# Antibody Fv designs against a 4Fe-4S dicluster domain-containing protein

The target, a Bacteroidota/Chlorobiota group 4Fe-4S dicluster domain-containing protein: MIKGTIHVSIDICKGCELCIAACPQESLALSEQINKKGYRYAVLIKDNCTGCVNCALVCPDAVITVYREPKSAKKREAVEA

The starting heavy (HC) and light (LC) chains, each numbered sequentially: VH: EVQLVESGGGLVQPDGSLRLSCAVSGYISSYLYRDNWIRQTPGKGLEWVASVKSTGITRYNPSVKGRITISRDGSKNTFYLQMNSLRAEDTAVYYCAKSLNTEYGTSFDVWGQGTLVTVSS VL: DIQLTQSPSSLSASVGDRVTITCRASKSISFLSRHFLNWYQQKPGRAPKLLIYAASRLQSGVPSRFSGSGSGTHFTLTISSLQPEDFATYYCQQDYDNPWTFGQGTKVEIK

This is the structural model for those sequences.
């Protein structure tokens, strides 16, 4: 099982919800809070991410960085969208 | 107010097919909503069956193993459960339910009244 | 699958009693102070009704005598002063991982 995580650049996110729809693990949700520009933003709410990068690929504002551990080394690597 | 009404339940022979419908009133379109089917038996209790996102992406309980398909119509006022190769263990009350994805999770906050499916032996 | 086990399976209580129901998960269903455990009430012949979400958050329109708490693998539902309309079956449910699963239920009966 590959374990991943994500980082969202909160103040750039415009709350379009596409990443939430694209996540097969349901790892993401839309925040109740708003960022400095008045948008709700994507947040990671579960630790079940696999690092599949679907969220980063659909993001129109390129605000998501995906990290995943290599299978044999358990080392985290940033994955470019 | 969102209301859900199931229809299409009834008696069906083993290995038969049945299509359940859920009519939705008051629906607000969003990528955050999920349409769900949940069934209930005295023996197994409550069991989540399937969900579909407003985008058409589906999720299934592994227990239904490709015999069951959830779908939505293009108007998004109705969603369906197509059940094939029915078995006695599929006998249950089937509920449709809505859930909204939030940072507090995805609970089932609106339910229909349920429709009974009986698979006769 | 994440199994949820409720205790007790049934209980008898009187109007005015304090009732506590527990739900134990087979693995943690919490992440960063988020708890993916919901509580439902079901009366005979009716659909379940959401009472509590995220372990402790009260659903709109639910009386304040209902409360929830817990984290990780241990969760509780408390009814502070049982009313006649509270005699029902209560279910916990996790929305942490696929498939989403329910506890077996706890029937609260009149004594």
């Amino acid at each position: 099982m590959i374990k991943g995580t994500i980082h969202v650049s909160i103040d750039i996110c415009k709350g379009c919800e596409l990443c939430i729809a694209a996540c097969p693990q349901e790892s993401l949700a839309l925040s109740e809070q708003i960022n400095k520009k008045g948008y709700r933003y994507a947040v990671l709410i579960k630790d079940n991410c696999t690092g599949c990068v679907n969220c980063a690929l659909v993001c129109p504002d390129a605000v998501i960085t995906v990290y995943r551990e290599p299978k044999s080394a358990k080392k985290r690597e940033a994955v470019e969208a | 107010e969102v209301q859900l009404v199931e229809s299409g339940g009834g008696l069906v022979q083993p290995d038969g097919s049945l299509r359940l419908s859920c009519a939705v009133s008051g629906y607000i379109s969003s990528y955050l909503y999920r349409d769900n089917w949940i069934r209930q038996t005295p023996g197994k209790g409550l069991e989540w069956v399937a969900s579909v996102k407003s985008t058409g992406i589906t999720r299934y309980n592994p227990s239904v193993k490709g015999r069951i398909t959830i779908s939505r119509d293009g108007s998004k006022n109705t969603f369906y459960l197509q059940m094939n190769s029915l078995r006695a263990e599929d006998t249950a009350v089937y509920y449709c339910a809505k859930s909204l994805n939030t940072e507090y999770g995805t609970s089932f906050d609106v339910w229909g009244q349920g429709t009974l499916v009986t698979v006769s032996s | 699958d994440i199994q949820l086990t409720q205790s007790p399976s049934s209980l008898s209580a009187s109007v005015g009693d304090r009732v506590t129901i527990t739900c134990r998960a087979s693995k943690s269903i919490s992440f960063l102070s988020r708890h993916f455990l919901n509580w439902y009430q079901q009366k005979p012949g009716r659909a379940p009704k959401l009472l509590i979400y995220a372990a402790s958050r009260l659903q709109s329109g639910v009386p304040s005598r209902f409360s929830g708490s817990g984290s990780g693998t241990h969760f509780t539902l408390t009814i502070s002063s049982l009313q006649p309309e509270d005699f029902a079956t209560y279910y916990c449910q996790q929305d942490y991982d696929n498939p989403w699963t329910f506890g077996q239920g706890t029937k609260v009966e009149i004594k």

All structures and outcomes here are computed, and none has been tested by experiment.

## The Ile45–Asp47 loop and the Glu17 edge

The first design pairs LC Phe31→Gly with LC Asp95→Ser. The phenylalanine lies against the target's Ile45, Lys46 and Asp47, and the aspartate's backbone hydrogen-bonds to Lys46. (Residues without a chain label belong to the target.) The pair is predicted to be tolerated, without gain, and is not kept. Serine preserves the backbone bond, and LC Leu32 moves onto Leu44–Lys46, perhaps replacing the lost ring.

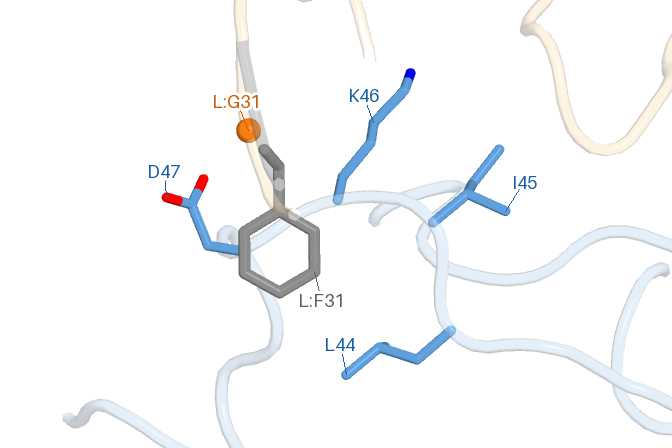
LC Phe31→Gly beside Leu44–Asp47, with the old side chain gray, the new one orange and target residues blue. Only one of the repeated predictions is pictured each time, with dashes for its possible hydrogen bonds; some don't hold up in repeat predictions, and the text doesn't count them.

HC Tyr31→Asn, HC Leu32→Phe and HC Glu103→Ser follow. The tyrosine contacts Glu17 and Leu18, the leucine Glu17, Ile20 and Leu30, and the glutamate the backbone of Glu32. This design ranks lower than the start. No reliable pose emerges, so contacts cannot explain why.

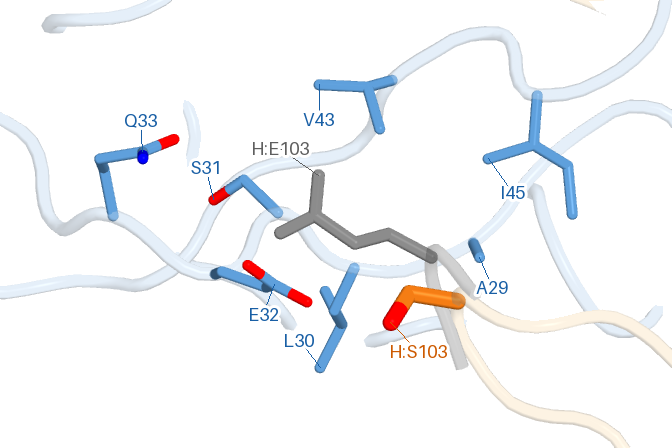
HC Glu103→Ser near Ala29–Gln33.

HC Tyr31→Ile and LC Phe31→Tyr replace the rings at Glu17–Leu18 and Ile45–Asp47. The result is predicted to bind better and becomes the working design. Isoleucine gives up a backbone bond to Glu17 but reaches Ala21, while tyrosine retains the loop packing and LC Tyr96 gains a backbone bond to Asn48. A closer fit at either site could be responsible.

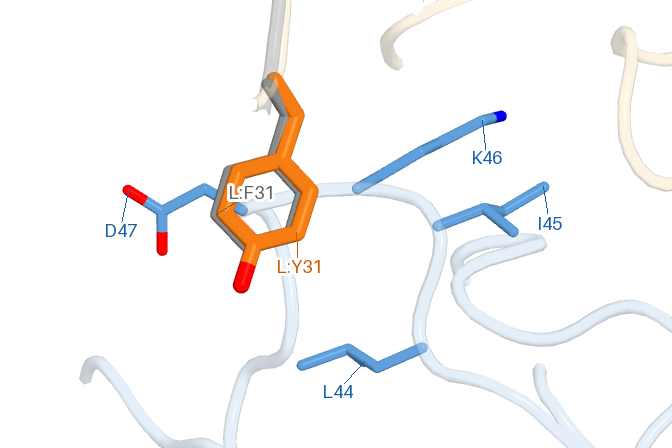
LC Phe31→Tyr beside Leu44–Asp47.

## Around Glu26 and the Ile20–Ala22 helix

The next design combines HC Leu32→Asp, HC Arg59→Asn, HC Thr106→Ser and LC Tyr96→Asp. The original residues respectively pack against Glu17 and Ile20, bond to the Pro24 backbone, graze Glu26, and grip Lys46–Asn48. It ranks lower and is dropped. LC Asp96 keeps only the backbone bond to Lys46, and HC Asp32 only the Ile20 contact. Both add negative charge near acidic target residues, a plausible cost.

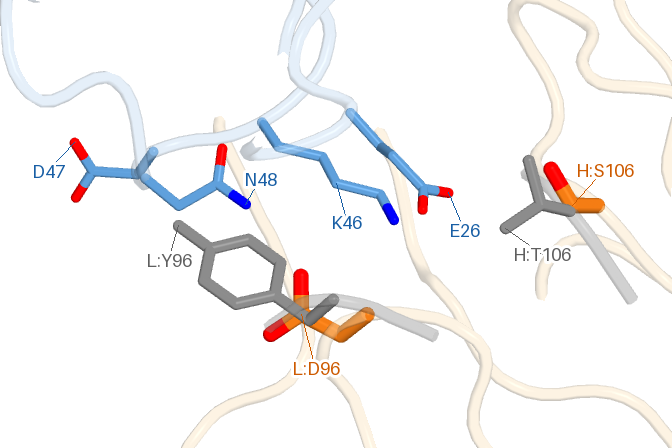
LC Tyr96→Asp and HC Thr106→Ser with Glu26 and Lys46–Asn48.

HC Arg34→Lys alters a salt bridge to Glu26, while HC Asn101→Ile removes a residue that touches Ile20 and Ala29 and bonds to Glu26 and the Leu28 backbone. The ranking is essentially unchanged, and the working design stays. Lysine maintains the bridge, and isoleucine rests against Glu26. A new salt bridge from HC Glu103 to Arg40 may offset the lost hydrogen bonds.

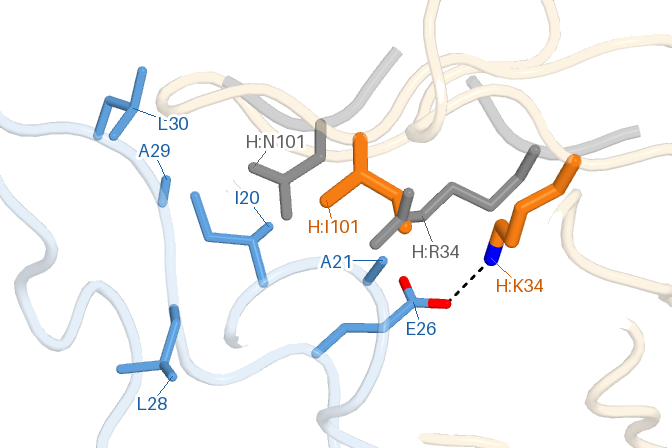
HC Asn101→Ile and HC Arg34→Lys near Ile20, Glu26 and Leu28.

HC Leu32→Ser, HC Arg34→Gln, HC Lys53→Val and LC Tyr96→Asp come together. Both basic residues pair with Glu26, and the lysine also bonds to the Ala21 and Cys23 backbones; the leucine covers Ile20 and the tyrosine Lys46. The combination is predicted to be severely damaging. It yields no dependable pose, though removing positive charge around Glu26 is a reasonable suspect.

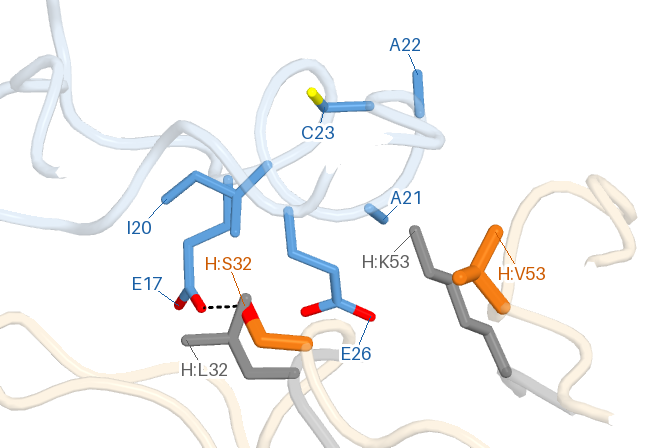
HC Lys53→Val and HC Leu32→Ser near Glu17, Ile20–Cys23 and Glu26.

Among HC Ser54→Pro, HC Ile57→Pro and HC Leu100→Val, only the isoleucine starts with a steady contact, at Ala22. The set is predicted to be advantageous and is carried forward. HC Pro57 spans Ala22 and Pro24, and HC Arg59 settles against Glu26. The other two new residues make no lasting contact. Better nonpolar packing or a stiffer CDR-H2 loop may account for the gain.

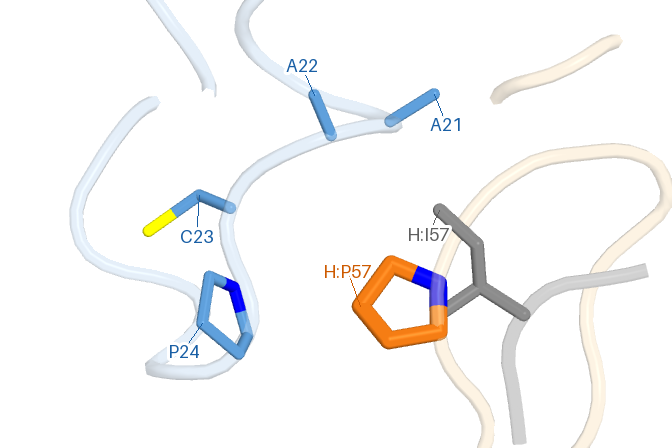
HC Ile57→Pro beside Ala21–Pro24.

HC Arg34→Lys returns with HC Lys53→Trp, HC Asn101→Phe and LC Asp95→Tyr. The three HC residues all engage Glu26, and the aspartate's backbone bonds to Lys46. This design ranks far lower, with no trustworthy pose. Since HC Lys34 was tolerated earlier, crowding by the new aromatic rings seems the likelier cause.

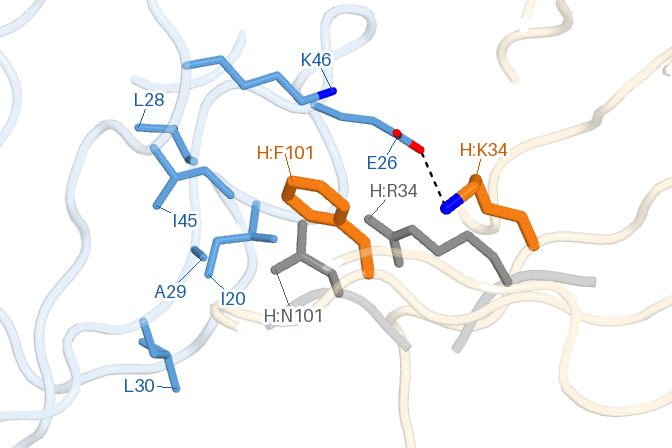
HC Asn101→Phe and HC Arg34→Lys around Ile20, Glu26 and Leu28–Leu30.

## The Ile45–Asn48 loop and the central surface

HC Ile31→Val, HC Arg34→Gly, HC Thr102→Asp and LC Tyr31→Arg change residues that respectively contact Glu17 and Leu18, pair with Glu26, brush Ala29 and Ile45, and cover Ile45–Asp47. Predicted binding is much worse. The complex cannot be placed with confidence, but glycine necessarily forfeits the salt bridge, which may contribute.

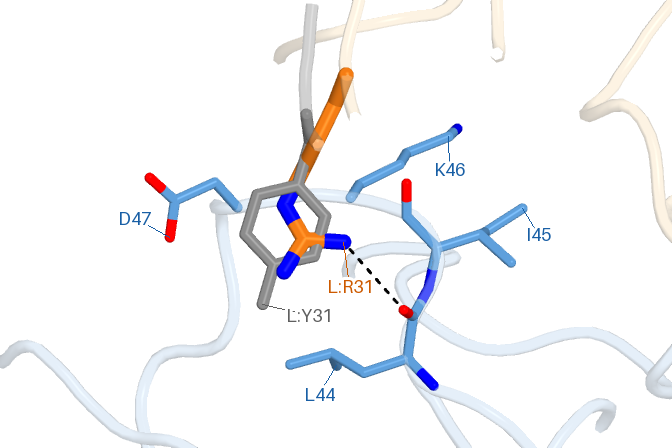
LC Tyr31→Arg beside Leu44–Asp47.

Next come HC Asn101→Ala, LC Tyr31→Lys and LC Asp97→Gly. The asparagine bonds to Glu26 and Leu28, the tyrosine lies along Ile45–Asp47, and the aspartate skims Gln25 and Asn48. The design falls far down the ranking, and without a credible pose the cause remains open. Neither those hydrogen bonds nor the ring proved indispensable earlier.

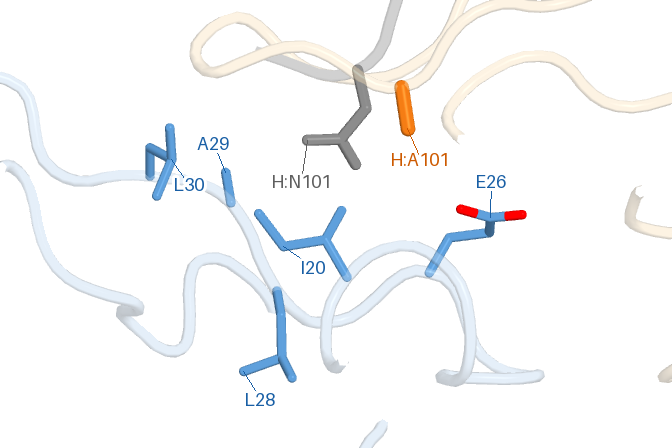
HC Asn101→Ala near Ile20, Glu26 and Leu28–Leu30.

HC Pro57→Arg, HC Tyr104→Phe, LC Tyr31→Pro and LC Asp95→Asn affect, in order, packing at Ala22 and Pro24, a hydrogen bond to Glu32, packing at Ile45–Asp47, and the backbone bond to Lys46. They are predicted to be strongly damaging. The Lys46 bond survives, but arginine only grazes Pro24, phenylalanine lacks the bonding hydroxyl, and proline reaches only Asp47. These losses probably accumulate.

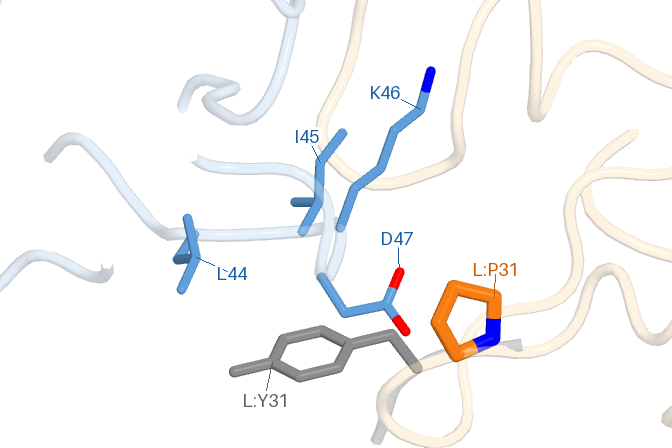
LC Tyr31→Pro beside Leu44–Asp47.

HC Arg34→Lys is now joined by HC Thr55→Ile, HC Asn101→Glu and LC Trp100→Tyr. The arginine and asparagine engage Glu26, the threonine brushes Ala21, and the tryptophan makes glancing contact with Glu26 and Lys46. This combination ranks higher and becomes the working design. Lysine keeps the salt bridge, isoleucine packs against Ala21, tyrosine hydrogen-bonds to Glu26, and HC Glu103 pairs with Arg40. These gains may outweigh the like charge that HC Glu101 brings to Glu26 and the loss of the HC Lys53 bridge.

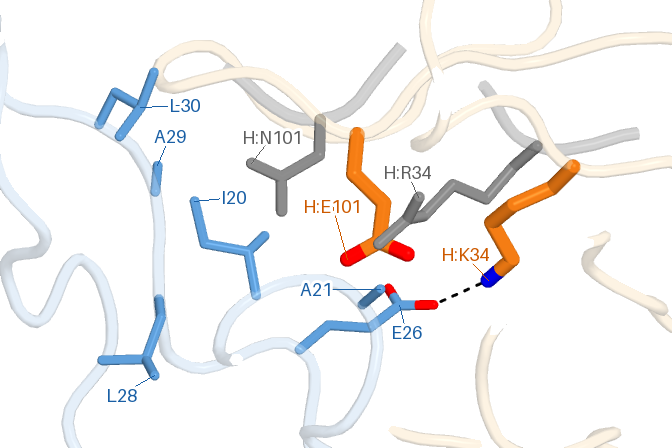
HC Asn101→Glu and HC Arg34→Lys around Ile20, Glu26 and Leu28.

## The Glu17–Ala21 patch and Glu32

HC Leu32→Phe enlarges the residue covering Glu17, Ile20 and Ala21, and HC Glu101→Gln neutralizes the one against Glu26. The pair is predicted to bind much worse. Glutamine bonds to the Leu28 backbone, but phenylalanine trades Ile20 for Leu18, HC Ile31 leaves Glu17, and the Arg40 bridge disappears. The ring may fit poorly, although neither edit is tested alone.

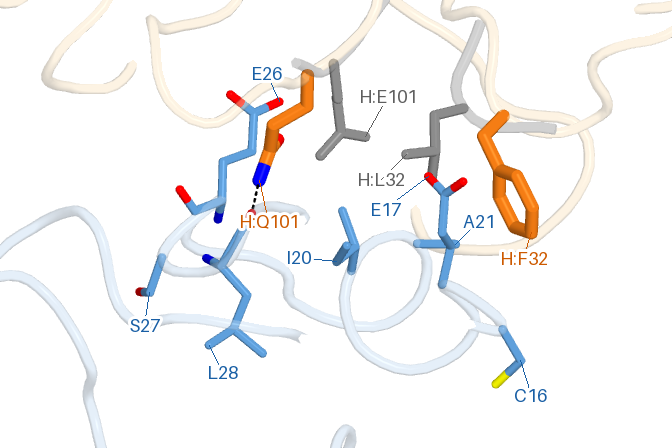
HC Leu32→Phe and HC Glu101→Gln near Glu17, Ile20, Ala21 and Glu26.

Another design carries HC Ile31→Val and HC Leu32→Met at the Glu17–Ala21 contact, HC Tyr104→Arg at the Glu32 hydrogen bond, and LC Tyr96→Leu at the Lys46–Asn48 contact. It ranks far below the working design. Arginine forms a salt bridge with Glu32, but valine and methionine scarcely reach Glu17, leucine loses the Asp47 and Asn48 bonds, and HC Pro57 disengages. The new ion pair apparently cannot compensate.

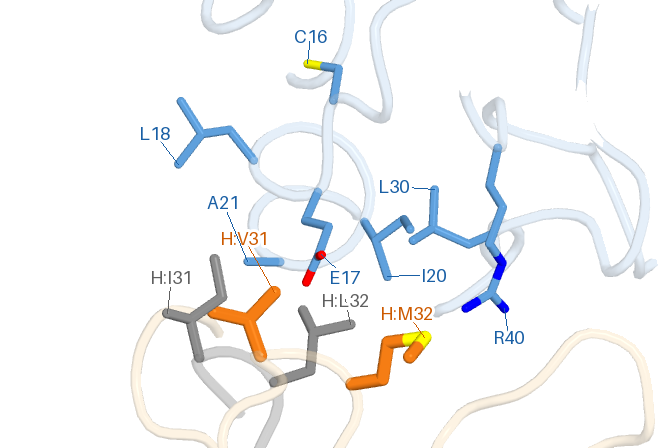
HC Leu32→Met and HC Ile31→Val near Glu17, Leu18, Ile20 and Ala21.

HC Ile31→Lys replaces a residue resting on Glu17, and HC Thr106→Asp one at the fringe of Glu26. The predicted damage is large. Lysine forms no salt bridge with Glu17, while aspartate sets another negative charge beside Glu26. Weaker packing and repulsion may both contribute.

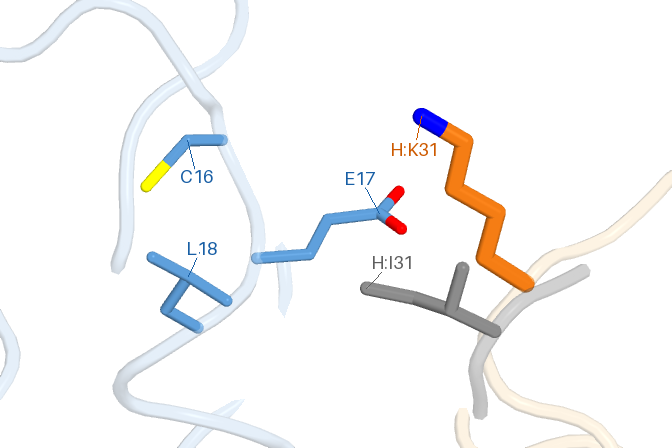
HC Ile31→Lys beside Cys16–Leu18.

HC Ile55→Ser, HC Glu103→Ala, HC Tyr104→Arg and LC Phe36→Asp alter the partners of Ala21, Arg40, Glu32 and Ile45–Lys46, respectively. The design ranks much lower and has no convincing pose. Making nonpolar contacts polar while removing a salt bridge is a plausible explanation.

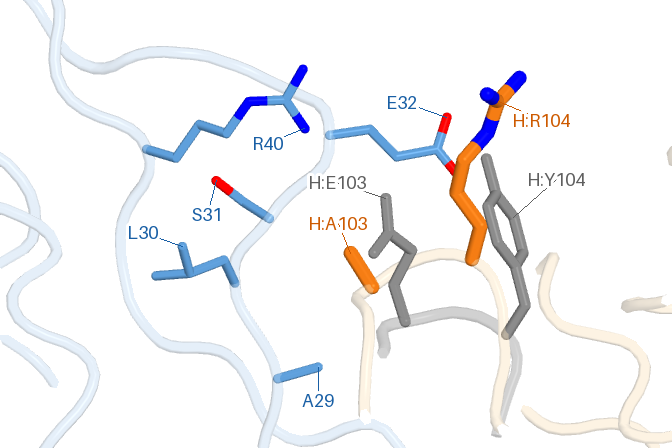
HC Glu103→Ala and HC Tyr104→Arg near Ala29–Glu32 and Arg40.

HC Leu32→Asn, HC Thr102→Asp and LC Tyr100→Leu replace residues that cover Glu17, Ile20 and Ala21, graze Ala29 and Ile45, and bond to Glu26. Binding is predicted to be far worse. Asparagine hydrogen-bonds to Glu17 but abandons the helix, aspartate gains nothing, and leucine has no stable contact. Losing both the helix packing and the Glu26 bond probably matters.

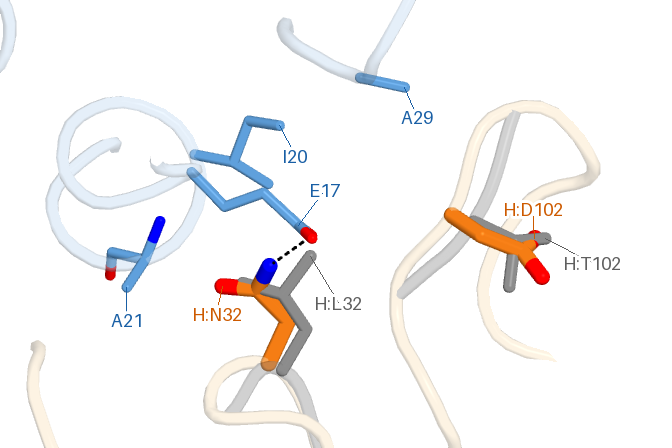
HC Leu32→Asn and HC Thr102→Asp near Glu17, Ile20, Ala21 and Ala29.

## What the target asks of a binder

The best design is the working design established with HC Lys34, Ile55, Glu101 and LC Tyr100. It also inherits HC Ile31, Pro54, Pro57, Val100 and LC Tyr31. It ranks far above the start, and its predicted interface is moderately confident.

Its sequences are: VH: EVQLVESGGGLVQPDGSLRLSCAVSGYISSILYKDNWIRQTPGKGLEWVASVKPIGPTRYNPSVKGRITISRDGSKNTFYLQMNSLRAEDTAVYYCAKSVETEYGTSFDVWGQGTLVTVSS VL: DIQLTQSPSSLSASVGDRVTITCRASKSISYLSRHFLNWYQQKPGRAPKLLIYAASRLQSGVPSRFSGSGSGTHFTLTISSLQPEDFATYYCQQDYDNPYTFGQGTKVEIK

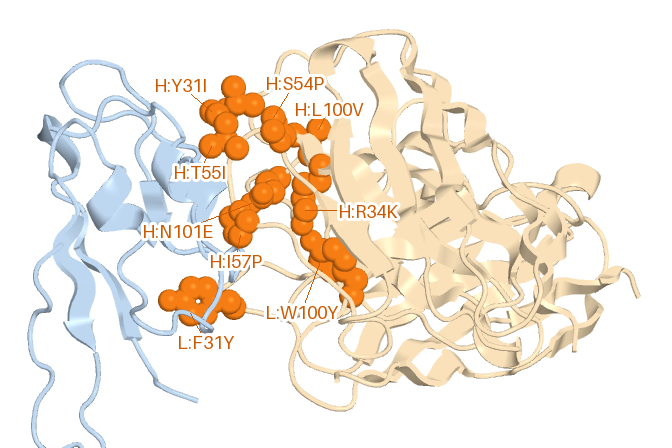
The final complex, with the target pale blue, the binder pale orange and side chains that differ from the start as orange spheres.

Because the edits came in groups, individual preferences remain inferences. Across Glu17–Pro24, the predictions favor compact nonpolar side chains: HC Ile31, Leu32, Ile55 and Pro57, with HC Lys53 bonding to the Ala21 backbone. Every design replacing HC Leu32 ranks lower.

At Glu26 they favor positive charges and a hydrogen-bond donor, supplied by HC Lys34, HC Arg59 and LC Tyr100. HC Glu103 and Tyr104 provide polar partners for Arg40 and Glu32. Along Leu44–Asn48, the preference is for aromatic packing by LC Tyr31, Phe36 and Tyr96, supported by backbone hydrogen bonds.

The predictions argue against removing the positive charge at HC position 34, putting bulky rings at HC positions 53 and 101 together, and trading helix packing for polar side chains. Added aspartates also accompany losses, although HC Glu101 shows that an acid beside Glu26 can be accommodated.